The target is an acetyltransferase (GNAT) family protein from Propionibacteriaceae.

Target sequence: MDPDEVASVAKAHIVMQAATYAPYAQGDFTAQLYDSLDARIPDMLKTDRVMVAKNAWGNIVAVGMAGDGPEHWEQPDDPSFVWPSVTRYLKTLFTMPGTHGSGLGTAMLEAVLPDGEAAYLWTMTENPRAIRFYEKHGFAPDGYGKIAVGFGNMQMIRMVRNPDVGTDGVGVLVDEAI

Starting minibinder: MLIFELASSKTGTLMKVGATPDGEIYISKEAKENITKEDVDIFVRAFKNFLDKENLEKLKKELEKFLK

Predicted starting complex, target first:
């Protein structure tokens, strides 16, 4: 992606996060979002798969991003970290408000995680619309959650789809001939 | 025209595909040069709820022309 386009996508994401979460977030949340712009640009350039939807006026109306986790912010070196059962990670999925109910969210998800690809994601517990959307697409809570300390101290849950796909390394279990 | 842009850091590709409900199609040069069967399926699924059956099939056939 062109660096200027990456910056535009990152700004659109910040605007959507502010609109969605500012009512629920603690602290100086909106300022923290805008301060994160410079970090988002290189992070997006490293993302394995990015889909962007643009309307007839060239405006970004949806973004989806997928790659492999865990990411640094998840703190995988923390002894209390619970490893997800799959490493594929839905990093970002958003649609602009005027596109809700159009099927665009489904289109973006299927573009970055096609064919029911096994993956995990984080979502805020205060966003029930997102939770219902992910449940419709086969995601379920895996029982792990975190406080988003760098993201307005909101409660997040982790959700996983198709956790049994990567059973590589499961030994042949001989029954208990004990 | 609704345009989907698919980028991959692993391949360094940026493919752009656009379509209208009345059957106009746009396919970027990089998409024509690099599109795979999997990418065709991705774009067709992305347009599924925005095009009727006839125009969705037309889009699929136009994209398939560029498969290696």
């Amino acid at each position: 992606m062109d660096p200027d386009e990456v910056a535009s996508v990152a700004k659109a994401h910040i605007v959507m996060q502010a609109a969605t979460y500012a009512p629920y977030a603690q602290g100086d949340f909106t300022a923290q979002l805008y301060d994160s712009l410079d970090a988002r640009i290189p992070d997006m350039l490293k993302t394995d798969r990015v889909m962007v939807a643009k309307n007839a006026w060239g405006n970004i109306v949806a973004v989806g991003m997928a790659g492999d986790g865990p990411e640094h912010w998840e703190q995988p070196d923390d002894p209390s970290f619970v490893w997800p059962s799959v490493t594929r990670y839905l990093k970002t999925l958003f649609t602009m408000p005027g596109t809700h109910g159009s099927g665009l969210g489904t289109a973006m998800l299927e573009a970055v995680l096609p064919d029911g690809e096994a993956a995990y994601l984080w979502t805020m517990t205060e966003n029930p619309r997102a939770i219902r959307f992910y449940e419709k697409h086969g995601f379920a809570p895996d029982g792990y959650g975190k406080i988003a300390v760098g993201f307005g101290n909101m409660q997040m849950i982790r959700m996983v789809r198709n956790p049994d796909v990567g059973t590589d390394g499961v030994g042949v279990l001989v029954d208990e001939a004990i | 025209m609704l345009i989907f842009e698919l980028a991959s850091s692993k391949t360094g590709t940026l493919m752009k595909v656009g379509a209208t409900p009345d059957g106009e199609i746009y396919i970027s040069k990089e998409a024509k040069e690099n599109i795979t069967k999997e990418d065709v399926d991705i774009f067709v699924r992305a347009f599924k709820n925005f095009l009727d059956k006839e125009n969705l099939e037309k889009l699929k056939k136009e994209l398939e022309k560029f498969l290696k």

All structures and changes in binding described here are computed predictions, not measurements.

Before ordering a candidate with S to Q at binder position 9, should we expect binding to suffer? Yes, it is predicted to fall below the reference, the best design so far and for now the starting one. In its loop, S9 hydrogen-bonds to the backbone of target K46 and T47. The longer glutamine loses both bonds, and binder S8 and K10 lose their polar links to target D48, suggesting that serine's short reach suits this spot.

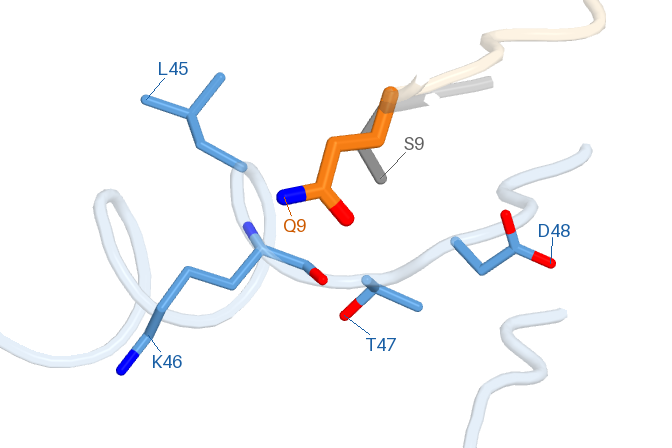
S to Q at position 9 near target K46, T47 and D48, with the old side chain gray, the new one orange and target residues blue. Throughout, dashed lines are the polar contacts of just the one model drawn; some don't hold up in repeat predictions, and the text doesn't count them.

Up, down or flat: predicted binding after R to K at binder position 45? Flat, so the reference stays. Both positive side chains form a salt bridge from the second helix to target D115, which probably makes them interchangeable.

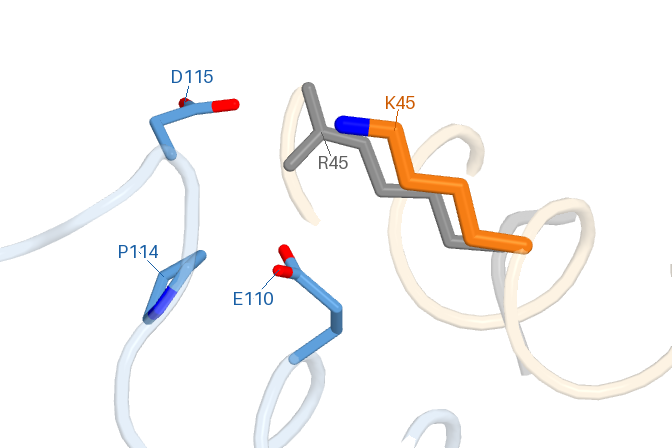
R to K at position 45, with target E110, P114 and D115.

Is K to L at binder position 10 expected to strengthen binding? No, predicted binding weakens. The loop lysine forms a salt bridge with target D48, whereas uncharged leucine finds no steady partner. Binder S8 also loses its bond to D48, and new contacts elsewhere apparently fail to compensate.

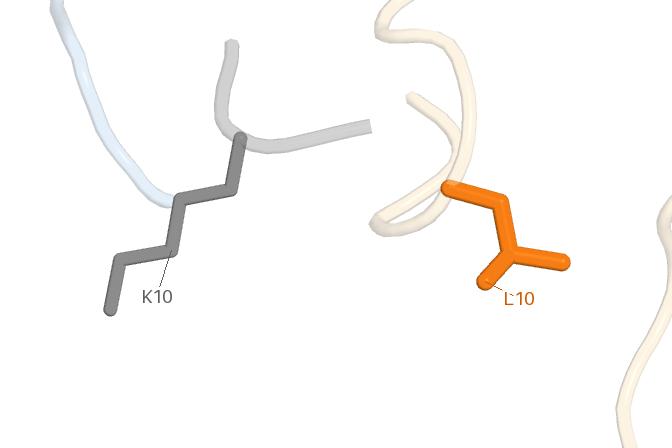
K to L at position 10, with the old binder laid onto the new pose and no target residue close enough to draw.

Before we order L to F at binder position 6 with L to I at position 14, is the pair predicted to hurt binding? Yes, modelled binding suffers. Both strand positions keep their partners, target R49 and M51 for position 6 and target M1 for position 14. Binder S8 and S9, however, lose bonds to the target backbone, though S9 gains one to D48. The loop may be disturbed, but neither change can be singled out.

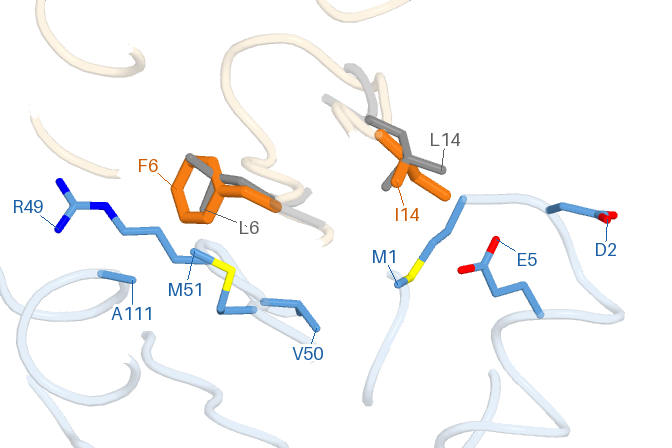
L to F at position 6 and L to I at position 14, with target M1, R49 and M51 among the residues drawn.

Does predicted binding rise, fall or hold after F to I at binder position 4 and A to S at position 46? It falls steeply. In the reference, F4 reaches from the first strand to target M51, A53, L104 and M108, while helical A46 only grazes target A107. The candidate has no reliable pose, so its contacts cannot explain the drop.

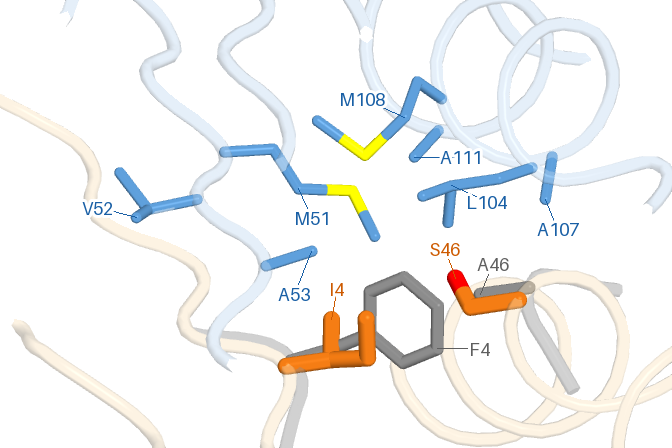
F to I at position 4 and A to S at position 46, with target M51, L104, A107 and M108 among the residues drawn.

Does F to I at binder position 4, on its own, strengthen predicted binding? No, it becomes far weaker in the model, so this change alone could account for the previous result. Isoleucine keeps target M51 and A53 but misses L104 and M108. Its short, branched shape may fit this hydrophobic patch poorly.

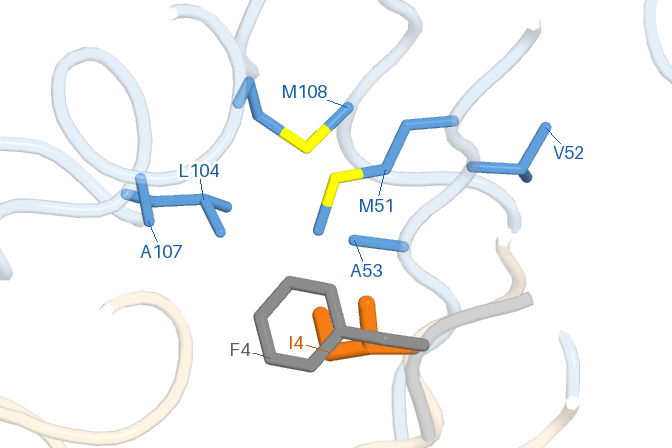
F to I at position 4, facing target M51, A53, L104 and M108.

Before ordering A to V at binder position 7 with R to Y at position 45, should we expect harm to binding? Yes, the predicted loss is large. Valine keeps the strand's backbone bond to target V50 but trades packing on M1 for R49 and V50. Tyrosine gives up the bridge to target D115 and lies against T106, A107 and E110. Binder S8 also loses its bond to target D48. Either change could be responsible.

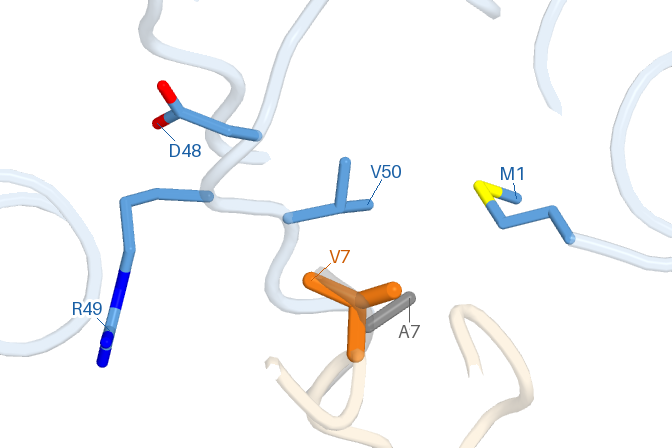
A to V at position 7, beside target M1, R49 and V50.

Up, down or flat: computed binding after L to I at binder positions 2 and 6? Sharply down. Position 2 only brushes target K54 either way, while I6 keeps target M51 but loses R49. Binder S8 and S9 both lose bonds to the backbone of target D48. Branching close to the backbone may shift the strand, although neither change is isolated.

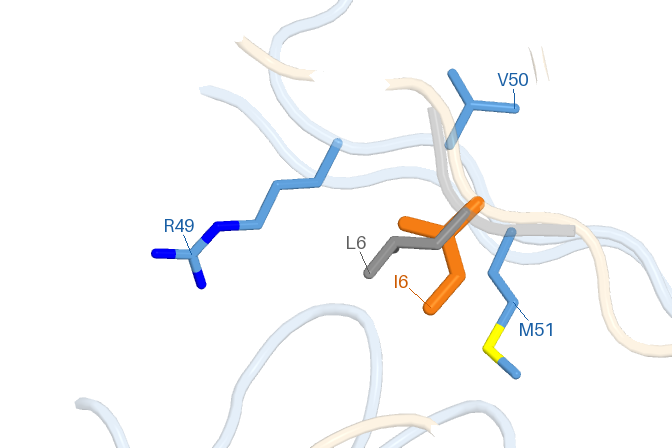
L to I at position 6, beside target R49, V50 and M51.

Is binding predicted to strengthen with A to Y at binder position 7 and R to Q at position 45? Yes, the model favors this candidate, which becomes the reference. Y7 retains alanine's contacts with target M1 and V50, adds packing on L45 and V50, and hydrogen-bonds to the L45 backbone. Binder Q45 exchanges the bridge to target D115 for packing on E110. A large ring with a polar tip plausibly suits position 7, but the credit belongs to the pair.

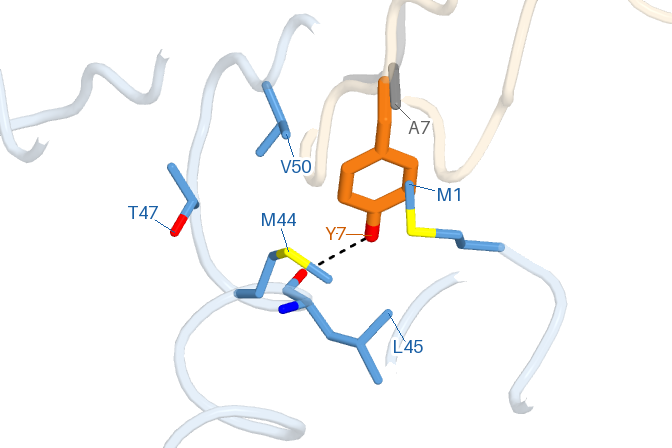
A to Y at position 7, with target M1, L45 and V50 among the residues drawn.

Before E to P at binder position 5 goes on an order sheet, is it expected to hurt? Yes, predicted binding suffers badly, and no trustworthy pose emerges. Binder E5 pairs its backbone with target V52 and forms a salt bridge with K54. Proline lacks an amide hydrogen and bends strands, so it probably breaks the pairing.

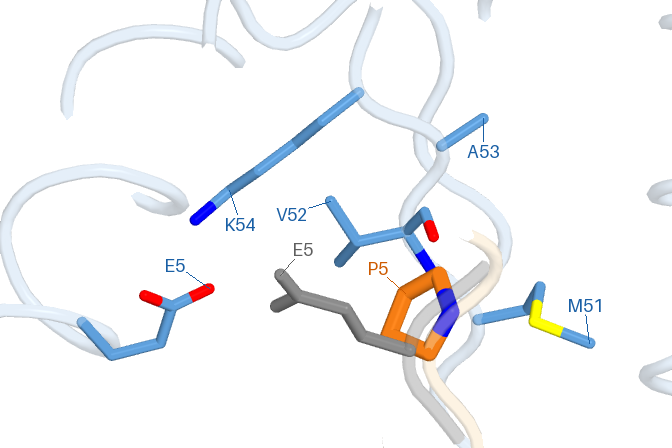
E to P at position 5, laid onto the earlier pose near target V52 and K54.

Which way does predicted binding move after E to A at binder position 5? It stays about level, leaving the reference in place. Alanine keeps the backbone bond to target V52, while shedding both the attraction to target K54 and the repulsion from target E5. Those two effects may roughly cancel.

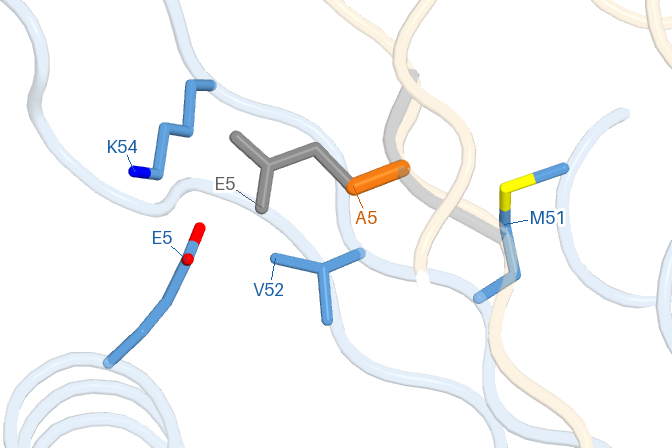
E to A at position 5, near target E5, V52 and K54.

Does F to M at binder position 4 strengthen modelled binding? No, it stays about the same, and F4 is kept. Like isoleucine, methionine touches target M51 and A53 but misses L104 and M108, so those missing contacts cannot alone explain isoleucine's result. Flexibility may help, as may a new backbone bond between binder M1 and target A56.

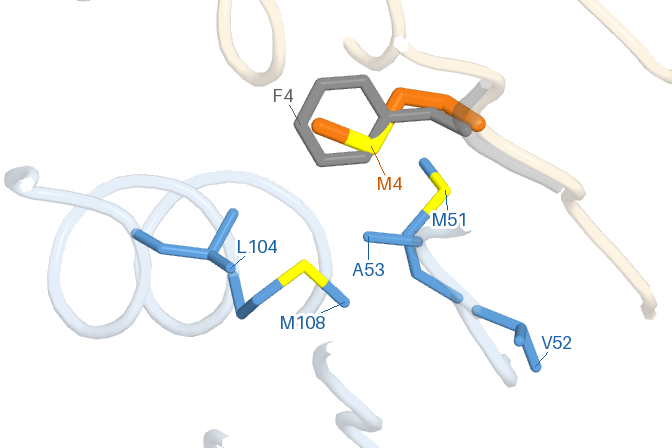
F to M at position 4, facing target M51, A53, L104 and M108.

Before ordering Y to I at binder position 7 with L to F at position 14, should we expect a cost in binding? Yes, the prediction worsens. Isoleucine retains target V50 but loses M1 and both interactions with L45. Binder F14 leaves target M1, keeps E5 and adds V6, V9, V50 and V52, while binder S9 loses target K46. Losing tyrosine may outweigh the new packing, though the two effects cannot be separated.

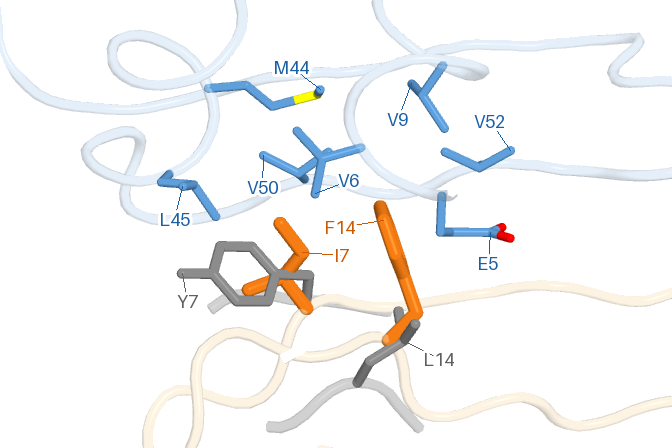
Y to I at position 7 and L to F at position 14, with target V6, V9, L45 and V50 among the residues drawn.

Up, down or flat: predicted binding after E to R at binder position 5? Far down. Arginine reverses the charge relationships, bridging to target E5 while sitting near positive K54. Binder S8 and S9 also lose bonds to target K46, T47 and D48. Since alanine is tolerated, arginine's bulk or charge is a likelier cause than the absence of glutamate.

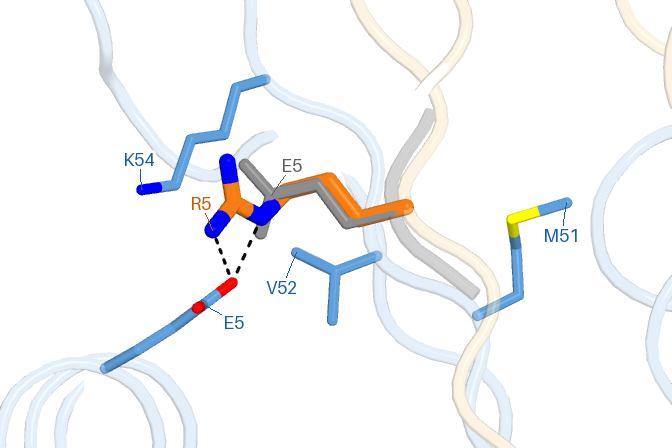
E to R at position 5, near target E5, V52 and K54.

Do L to D at binder position 2 and F to L at position 43 strengthen predicted binding? No, it gets much weaker in the model. Position 2 moves from glancing contact with target A53 and K54 to packing on N55, and helical position 43 loses its light touch on target M51. Binder Q45 loses target E110, and binder E38 nears the like-charged target D115. The helix may have shifted, but the contacts do not show which change matters.

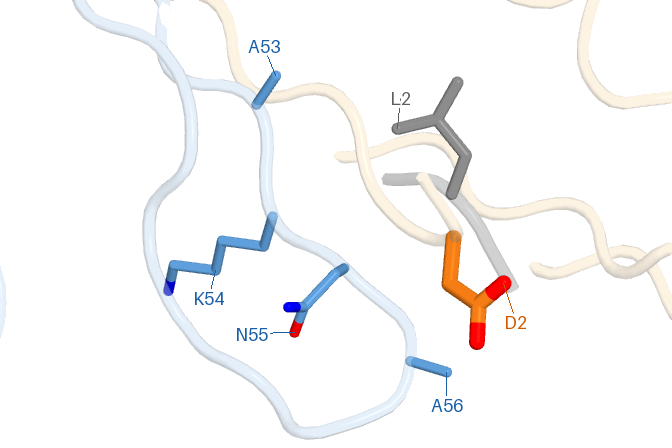
L to D at position 2, near target A53, K54, N55 and A56.

Before we order Q to I at binder position 45, is it predicted to hurt binding? No, it is predicted to help, and this candidate becomes the reference. Both residues rest against target E110, and binder F50 now also reaches target A107. Isoleucine's compact, nonpolar side chain may seat the helix more snugly.

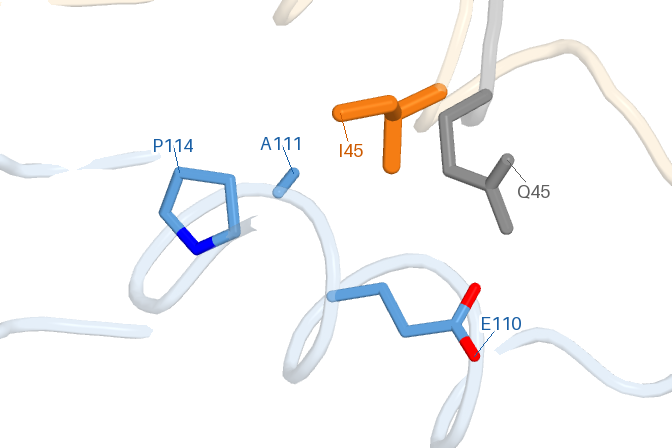
Q to I at position 45, with target E110, A111 and P114.

The best design overall carries A to Y at position 7 and R to I at position 45. It has a confidently modelled interface and is predicted to bind far better than the start.

Final minibinder: MLIFELYSSKTGTLMKVGATPDGEIYISKEAKENITKEDVDIFVIAFKNFLDKENLEKLKKELEKFLK

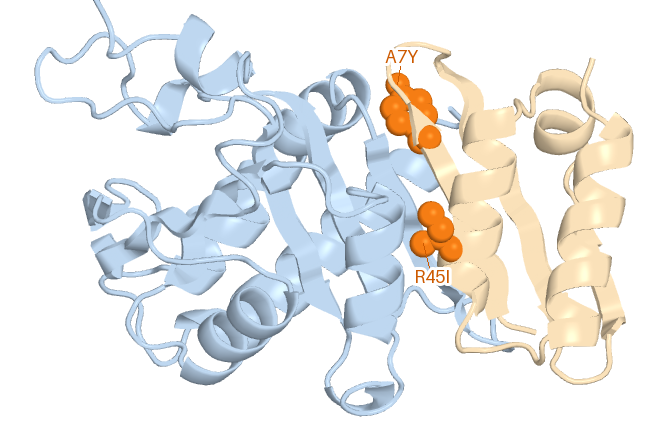
The final complex, with the target pale blue, the binder pale orange and side chains that differ from the start as orange spheres.

Against this target, the predictions favor a binder strand whose positions 3, 5 and 7 pair by backbone with target K54, V52 and V50. They favor phenylalanine or methionine at position 4, glutamate or alanine at 5, leucine at 6, and tyrosine at 7 reaching target L45, although the evidence for 6 and 7 comes from paired changes. Binder S8, S9 and K10 supply polar contacts to target K46, T47 and D48, and many weaker candidates lose some of these. At helical position 45, isoleucine against target E110 is preferred, and the salt bridge to D115 appears dispensable. The predictions argue against isoleucine at position 4, proline or arginine at 5, glutamine at 9 and leucine at 10.